Client: The target is a putative ring-cleaving dioxygenase: MGKVLVPHFGVHLSAPEFAALKQRLNDQNISYVDEPYIRFKGSDFEQETFFIADPAGNILEIKTMKHPEKLFD

The starting antibody Fv, numbered sequentially along each chain, is: VH: QVQLLQSGAELVRPGASVTLSCKASGYTDTNQILHWVKQTPVRGLDWIGAFDFEDGLTASNQKVKGRAILTADKSSSTAYMELRSLTSEDSAVYYCTRSPRRHQFDVWGTGTTVTVSS VL: DVLMTQTPLSLPVSLGGQASISCRSSQSLQYSRGVNYLEWYLQKPGQSPKLLIYKASKRDSGVPDRFSGSGSGTDFTLKISRVETEDLGVYYCFQGYYSPYTFGGGTKLEIK

Folding the sequences together gives this model.
């Protein structure tokens, strides 16, 4: 039996909020768990995402959608 | 120890529909994207689409738009692909595979053979 | 759609020899300097595909260092040194950047 750590959360940010967070992490020399990358480029669901650990060690997926209005279709 | 367990082989008539399932078992991370990939001897591997367990969004190859319906049951960690209006061109092995945070397709199912007989 | 062209289609090699497989994409797969969304998979006879290389040059866990990936933008290469019988199968390159995601046509590695 594997124990799944519950703390994986997806956090959707606006593009400006996403950029600001990236800037703050870089300014503070905080390492990513997974570096930024783009998914589904060229589609309505194009997104950029990265992963970080919070102080408690939980893994957070931080993402921004190029077309956030599509989340409500 | 993560496995993707796929449903068994299907023999179906042209024009019918089939639903394939893919269940994650063992230690799993529910914040992942589940993909479907078609394989034929002639064309090799073709990506069909993906279902994101985090937010329920899908992306799919336009070549199967409207015919491939991707869904999931998050509580059972099971993804589904319904293929509608089958033709002989849909005869193939269909894999599910996952993309975790660090890798694209790091775990693959064993495949489900679909045979569409005229 | 991004076209992924692999060469050669069939590649006979001697045991202990070196193999080199080319993959060319119709569009750049570079996200940023040093980051390319190009992967290599091996499908051994009767098995599901297995990840070898991601981000063009990074080996997946457990992949021997005789496998190496290189390239950027639109031109990528997988090299296999000291080929062993367990390396037989079909190698596919894959782009996971533009939707729809696409595979190369495959390269069959044969021991000769």
């Amino acid at each position: 039996m594997g124990k799944v750590l519950v703390p994986h959360f997806g956090v959707h940010l606006s593009a400006p909020e996403f950029a600001a967070l990236k800037q703050r992490l870089n300014d503070q020399n905080i390492s990513y768990v997974d570096e930024p990358y783009i998914r589904f480029k060229g589609s309505d669901f194009e997104q950029e995402t990265f992963f970080i650990a919070d102080p408690a060690g939980n893994i957070l997926e931080i993402k921004t959608m190029k077309h956030p209005e599509k989340l409500f279709d | 120890q993560v496995q993707l367990l796929q449903s068994g082989a299907e023999l179906v008539r042209p024009g019918a529909s089939v639903t394939l399932s893919c269940k994650a078992s063992g230690y799993t991370d529910t914040n992942q994207i589940l993909h479907w990939v078609k394989q034929t001897p002639v064309r090799g591997l073709d990506w069909i689409g993906a279902f994101d367990f985090e937010d329920g969004l899908t992306a799919s190859n336009q070549k199967v738009k409207g015919r491939a319906i991707l869904t999931a049951d998050k509580s059972s960690s099971t993804a589904y692909m319904e293929l509608r209006s089958l033709t002989s061109e849909d005869s193939a092995v269909y894999y599910c595979t996952r993309s975790p945070r660090r890798h694209q397709f790091d775990v693959w199912g064993t495949g489900t053979t679909v045979t569409v007989s005229s | 759609d991004v076209l992924m062209t692999q060469t050669p289609l069939s590649l006979p090699v001697s045991l202990g020899g070196q193999a080199s497989i080319s993959c060319r994409s119709s569009q750049s797969l570079q996200y940023s300097r040093g980051v390319n969304y190009l992967e290599w998979y091996l499908q051994k006879p009767g098995q599901s595909p297995k990840l070898l290389i991601y981000k063009a040059s990074k080996r997946d866990s457990g992949v021997p260092d005789r496998f190496s990936g290189s390239g950027s933008g639109t031109d990528f290469t997988l090299k296999i040194s000291r080929v062993e019988t367990e390396d037989l199968g079909v190698y596919y390159c894959f782009q996971g950047y533009y939707s729809p995601y696409t595979f190369g046509g495959g390269t069959k590695l044969e021991i000769k």

Consultant: All structures and effects on binding here are computed estimates, untested by experiment.

Client: What does heavy-chain Arg101 to Met, in CDR-H3, do?

Consultant: The starting design has no reliable placement on the target, so the arginine's partners are unknown. Predicted affinity is essentially unchanged. The mutant's placement is uncertain too, and the start remains the incumbent.

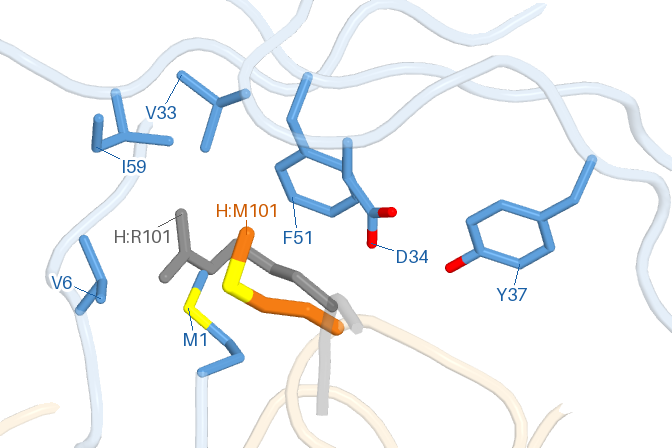
Heavy-chain Arg101 to Met near target Val33, Asp34 and Phe51, with the old side chain gray, the new orange and target residues blue. Here and below, any dashes link polar atoms that lie close in one sampled model; some don't hold up in repeat predictions, and the text doesn't count them.

Client: And heavy-chain Tyr27 to His with light-chain Tyr97 to Trp?

Consultant: Neither tyrosine, in CDR-H1 and CDR-L3 respectively, has assignable contacts. The pair is predicted to diminish binding and is dropped. With the placement still unresolved, contacts cannot explain why.

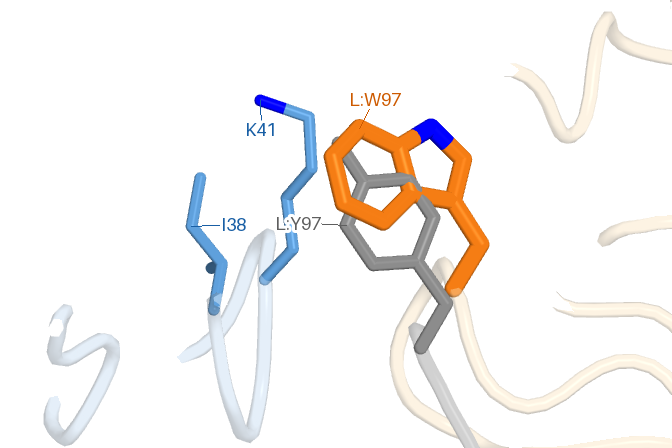
Light-chain Tyr97 to Trp beside target Ile38 and Lys41.

Client: How about heavy-chain Thr28 to His and Thr58 to Ile?

Consultant: These CDR-H1 and CDR-H2 threonines also lack known partners. The mutant is predicted to be tolerated, without displacing the incumbent. His28 grazes target Leu5 and Ile58 brushes target Phe45, probably too lightly to matter.

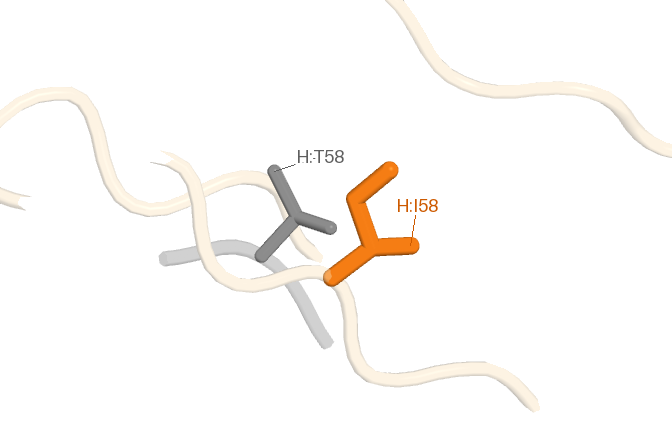
Heavy-chain Thr58 to Ile, with no target residue near enough to draw.

Client: What about heavy-chain Leu57 to Ala with light-chain Tyr37 to Leu?

Consultant: They sit in CDR-H2 and CDR-L1, again without established contacts. This mutant is predicted to bind more tightly and becomes the incumbent. Ala57 rests against target Phe45, and Leu37 against the target's own Tyr37. Smaller nonpolar side chains may let these rings approach, though either mutation could be responsible.

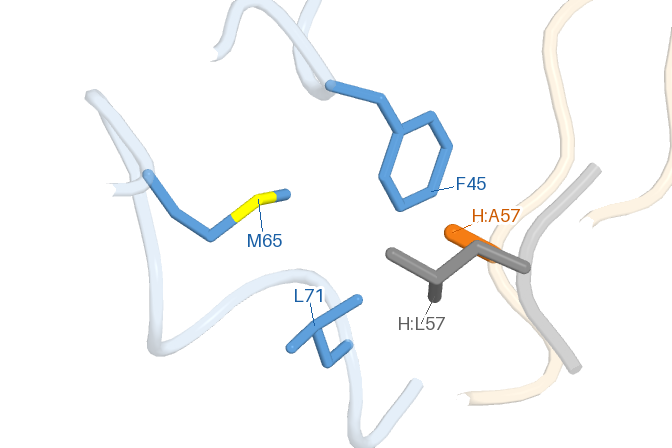
Heavy-chain Leu57 to Ala near target Phe45, Met65 and Leu71.

Client: Heavy-chain His103 to Trp?

Consultant: This CDR-H3 histidine makes a backbone hydrogen bond to target Tyr37. Predicted affinity falls, so histidine stays. The mutant no longer docks convincingly, perhaps because the larger indole crowds the site.

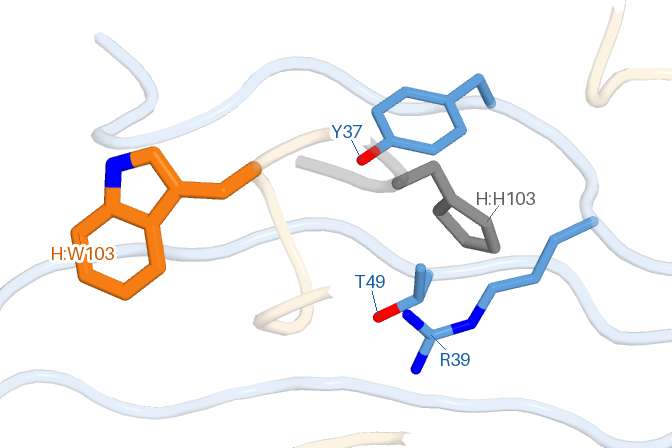
Heavy-chain His103 to Trp, overlaid on the incumbent's pose, near target Tyr37 and Arg39.

Client: What happens with light-chain Gly96 to Pro and Tyr97 to Arg?

Consultant: In CDR-L3, Gly96 skims target Ile38, while Tyr97 lies against target Ile38 and Lys41, hydrogen-bonding with the lysine backbone to backbone. The pair is predicted to be damaging and is discarded. The placement becomes uncertain. Proline may distort the loop, or arginine may repel the lysine.

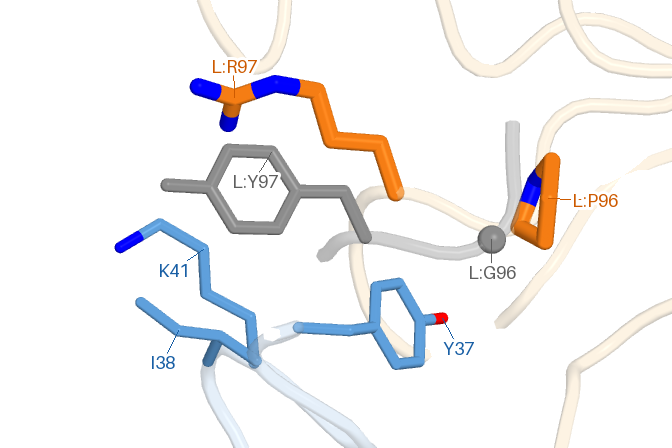
Light-chain Gly96 to Pro and Tyr97 to Arg near target Tyr37, Ile38 and Lys41.

Client: And heavy-chain Arg102 to Ser with light-chain Tyr97 to Trp?

Consultant: Arg102, in CDR-H3, leans on target Asp34 and makes a backbone hydrogen bond to target Tyr37. Light-chain Tyr97 has the contacts just described. The mutant is predicted to bind more weakly, so the incumbent stands. No dependable placement emerges, and this pairing alone cannot assign blame.

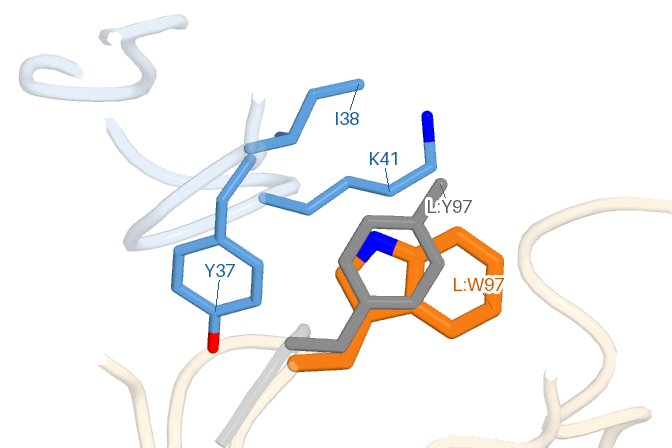
Light-chain Tyr97 to Trp near target Tyr37, Ile38 and Lys41.

Client: What about heavy-chain Arg102 to Ser by itself?

Consultant: It replaces the same arginine beside target Asp34 and Tyr37. Predicted affinity rises, making this the incumbent. Serine only brushes target Tyr37, but heavy-chain Asn31 now meets target His8 and heavy-chain Glu54 hydrogen-bonds to target His12, while heavy-chain His35 leaves target Phe40. Shedding bulk may let the antibody settle differently. This also implicates tryptophan in the previous mutant's decline.

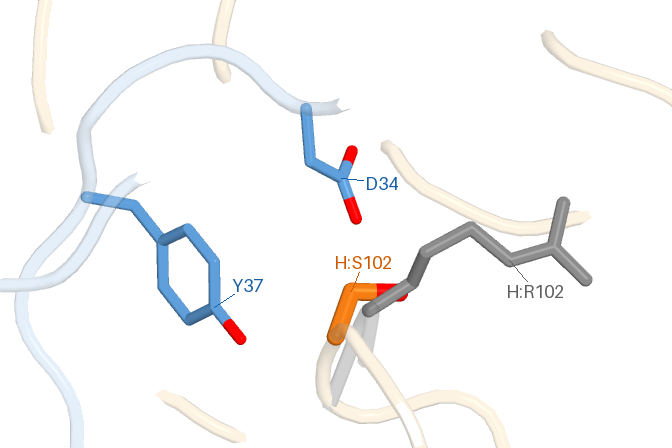
Heavy-chain Arg102 to Ser beside target Asp34 and Tyr37.

Client: How do heavy-chain Ser99 to Glu and Arg101 to Met fare together?

Consultant: Within CDR-H3, Ser99 has no consistent partner, while Arg101 touches target Phe51 and makes a backbone hydrogen bond to target Tyr37. The pair is predicted to boost binding, and both are kept. Glu99 forms a salt bridge with target Arg39 and a hydrogen bond to target Tyr37. Met101 nestles against target Val33, Asp34 and Phe51, and heavy-chain Ser102 gains hydrogen bonding to that aspartate. Charge pairing and nonpolar packing plausibly both help. Methionine alone was neutral, but in a design without a settled placement, so credit stays unresolved.

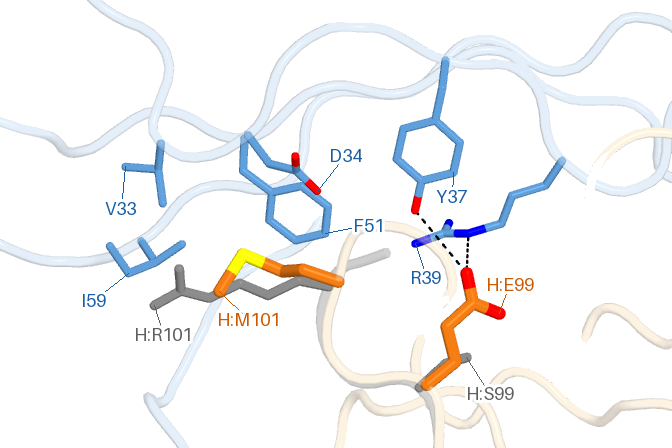
Heavy-chain Ser99 to Glu and Arg101 to Met among target Val33, Asp34, Tyr37, Arg39 and Phe51.

Client: Heavy-chain Glu54 to Ser with His103 to Lys?

Consultant: Glu54, in CDR-H2, touches target Gly10, hydrogen-bonds to target His12 and forms a salt bridge with target Lys63. His103 lies against target Tyr37 and Arg39. Predicted affinity holds about level, and the incumbent stays. Ser54 hardly reaches that lysine, and Lys103 finds no regular partner. New packing, including heavy-chain Trp47 against target Phe40, may compensate.

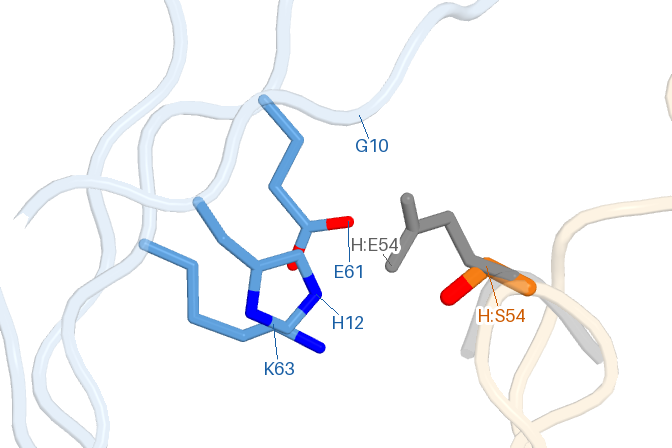
Heavy-chain Glu54 to Ser near target Gly10, His12, Glu61 and Lys63.

Client: What does light-chain Tyr97 to Glu do?

Consultant: The tyrosine still covers target Ile38 and Lys41, with its backbone bond to the latter. Predicted affinity decreases, so tyrosine is retained. Glutamate forms a salt bridge with the lysine but loses the original contacts, and light-chain Tyr31 and Leu37 lose packing against target Glu48 and Tyr37, respectively. An ion pair apparently cannot replace the ring's fit.

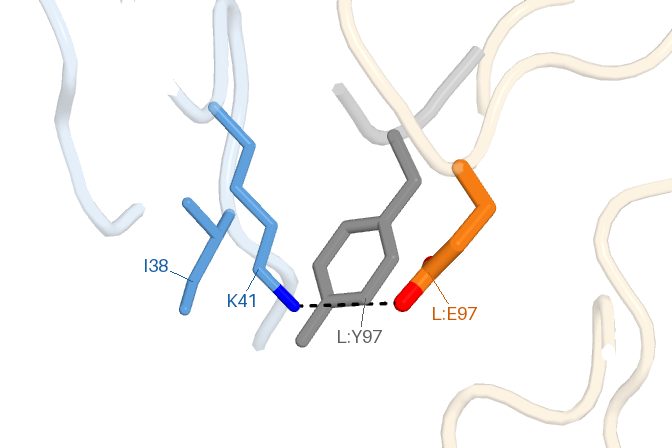
Light-chain Tyr97 to Glu beside target Ile38 and Lys41.

Client: And light-chain Tyr101 to Leu?

Consultant: This CDR-L3 tyrosine presses against target Phe40 and hydrogen-bonds to its backbone. The mutant is predicted to bind far more weakly and is set aside. Leucine still touches the phenylalanine, but the hydrogen bond disappears and the antibody shifts. Despite some new contacts, heavy-chain Asp29 leaves target Pro7 and His8, and heavy-chain Ala50 leaves target Phe40. The ring and hydroxyl probably anchor the orientation.

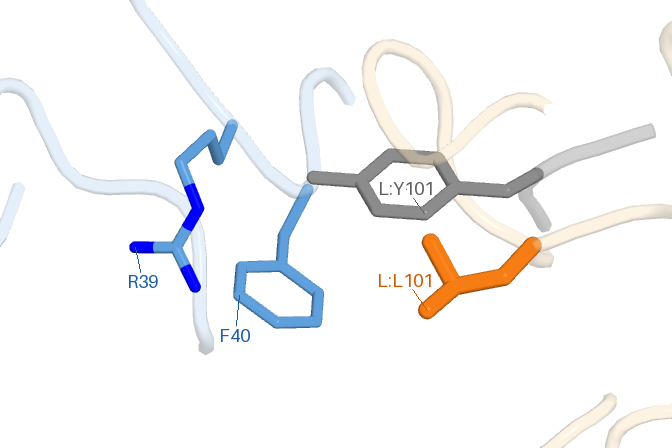
Light-chain Tyr101 to Leu beside target Arg39 and Phe40.

Client: How about heavy-chain Asn31 to Leu with light-chain Ser99 to Thr?

Consultant: Asn31, in CDR-H1, hydrogen-bonds with target His8. Ser99, in CDR-L3, touches target Phe40 and bonds backbone to backbone with target Lys41. The combination is predicted to be advantageous and becomes the incumbent. Thr99 keeps those contacts and adds side-chain hydrogen bonding to the lysine's backbone, although light-chain Tyr97 loses its bond there. Leu31 has no lasting contact, and heavy-chain Gln32 takes over at target His8 as heavy-chain Asp29 withdraws. Either mutation could drive the gain.

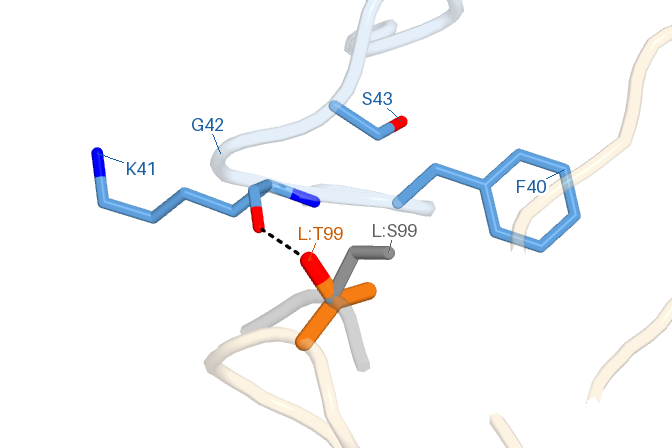
Light-chain Ser99 to Thr near target Phe40, Lys41, Gly42 and Ser43.

Client: Light-chain Tyr98 to Phe?

Consultant: This CDR-L3 ring rests against target Lys41. The mutation is predicted to be tolerated, with no clear gain, and is not adopted. Phenylalanine keeps the contact, suggesting the hydroxyl is dispensable here.

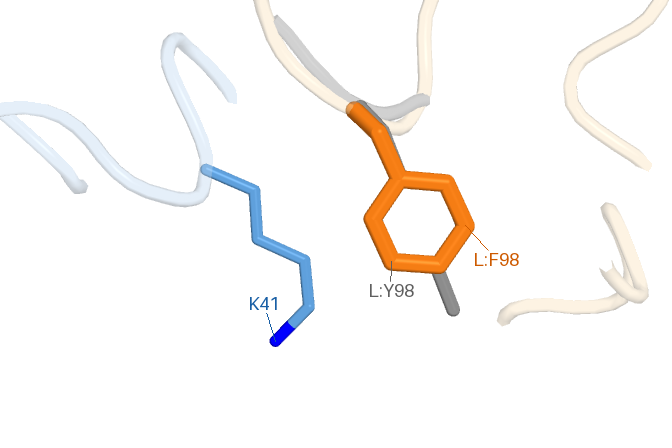
Light-chain Tyr98 to Phe beside target Lys41.

Client: What about heavy-chain His103 to Lys with light-chain Tyr31 to Leu?

Consultant: His103 contacts target Tyr37. Tyr31, in CDR-L1, spans target Pro36, Tyr37, Ile38 and Glu48, hydrogen-bonding to the glutamate. The pair is predicted to diminish binding, so neither is kept. Lys103 brings positive charge near target Arg39, and Leu31 retains only target Tyr37 and Ile38. Lys103 appeared in a neutral pair earlier, which points tentatively to the lost tyrosine, though repulsion may contribute.

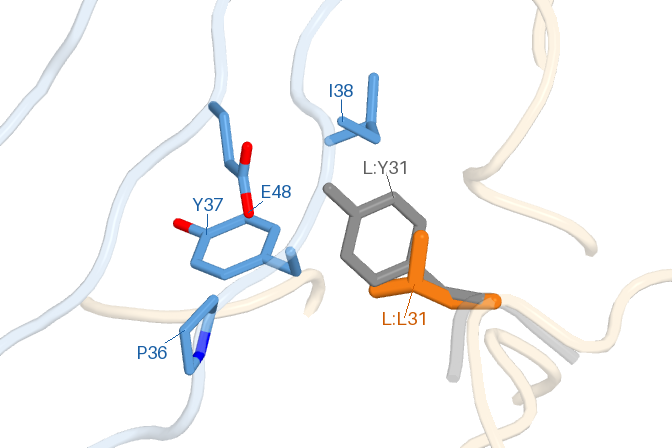
Light-chain Tyr31 to Leu near target Pro36, Tyr37, Ile38 and Glu48.

Client: Which design is best overall?

Consultant: The incumbent, carrying heavy-chain Leu31, Ala57, Glu99, Met101 and Ser102 with light-chain Leu37 and Thr99. It is predicted to bind far more tightly than the start, with moderate confidence in the interface.

Its sequence is: VH: QVQLLQSGAELVRPGASVTLSCKASGYTDTLQILHWVKQTPVRGLDWIGAFDFEDGATASNQKVKGRAILTADKSSSTAYMELRSLTSEDSAVYYCTREPMSHQFDVWGTGTTVTVSS VL: DVLMTQTPLSLPVSLGGQASISCRSSQSLQYSRGVNLLEWYLQKPGQSPKLLIYKASKRDSGVPDRFSGSGSGTDFTLKISRVETEDLGVYYCFQGYYTPYTFGGGTKLEIK

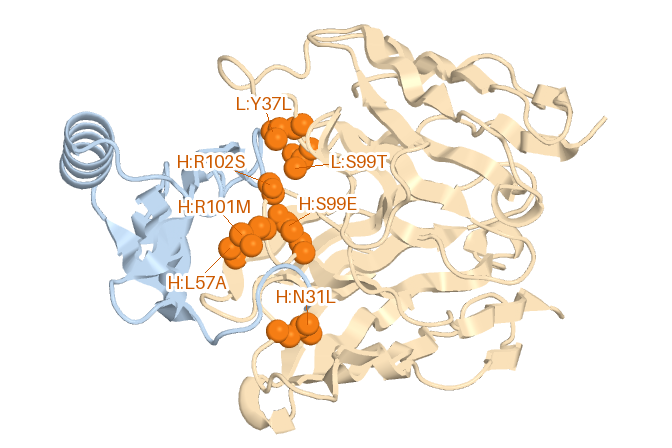
The final complex, target pale blue and binder pale orange, with side chains differing from the start as orange spheres.

Client: So what does this target want from a binder?

Consultant: The predictions favor close coverage of target Val33 through Lys41. On the light chain, that means tyrosines at 101 for target Phe40, at 97 for target Ile38 and Lys41, and probably at 31 for target Pro36 through Ile38 and Glu48. Light-chain 98 accepts tyrosine or phenylalanine, and heavy-chain 102 favors small, polar serine over arginine.

With credit less certain, they favor an acid at heavy-chain 99 facing target Arg39, a flexible hydrophobe at heavy-chain 101 by target Val33 and Phe51, compact nonpolar residues at heavy-chain 57 and light-chain 37, and threonine at light-chain 99. Heavy-chain Asp52, Glu54 and Asp55 complement target Lys63, though Glu54 appears replaceable.

They argue against tryptophan at heavy-chain 103 or light-chain 97, trading the latter's ring for a charge, and above all swapping light-chain Tyr101 for leucine, which keeps nonpolar contact but loses the hydrogen bond.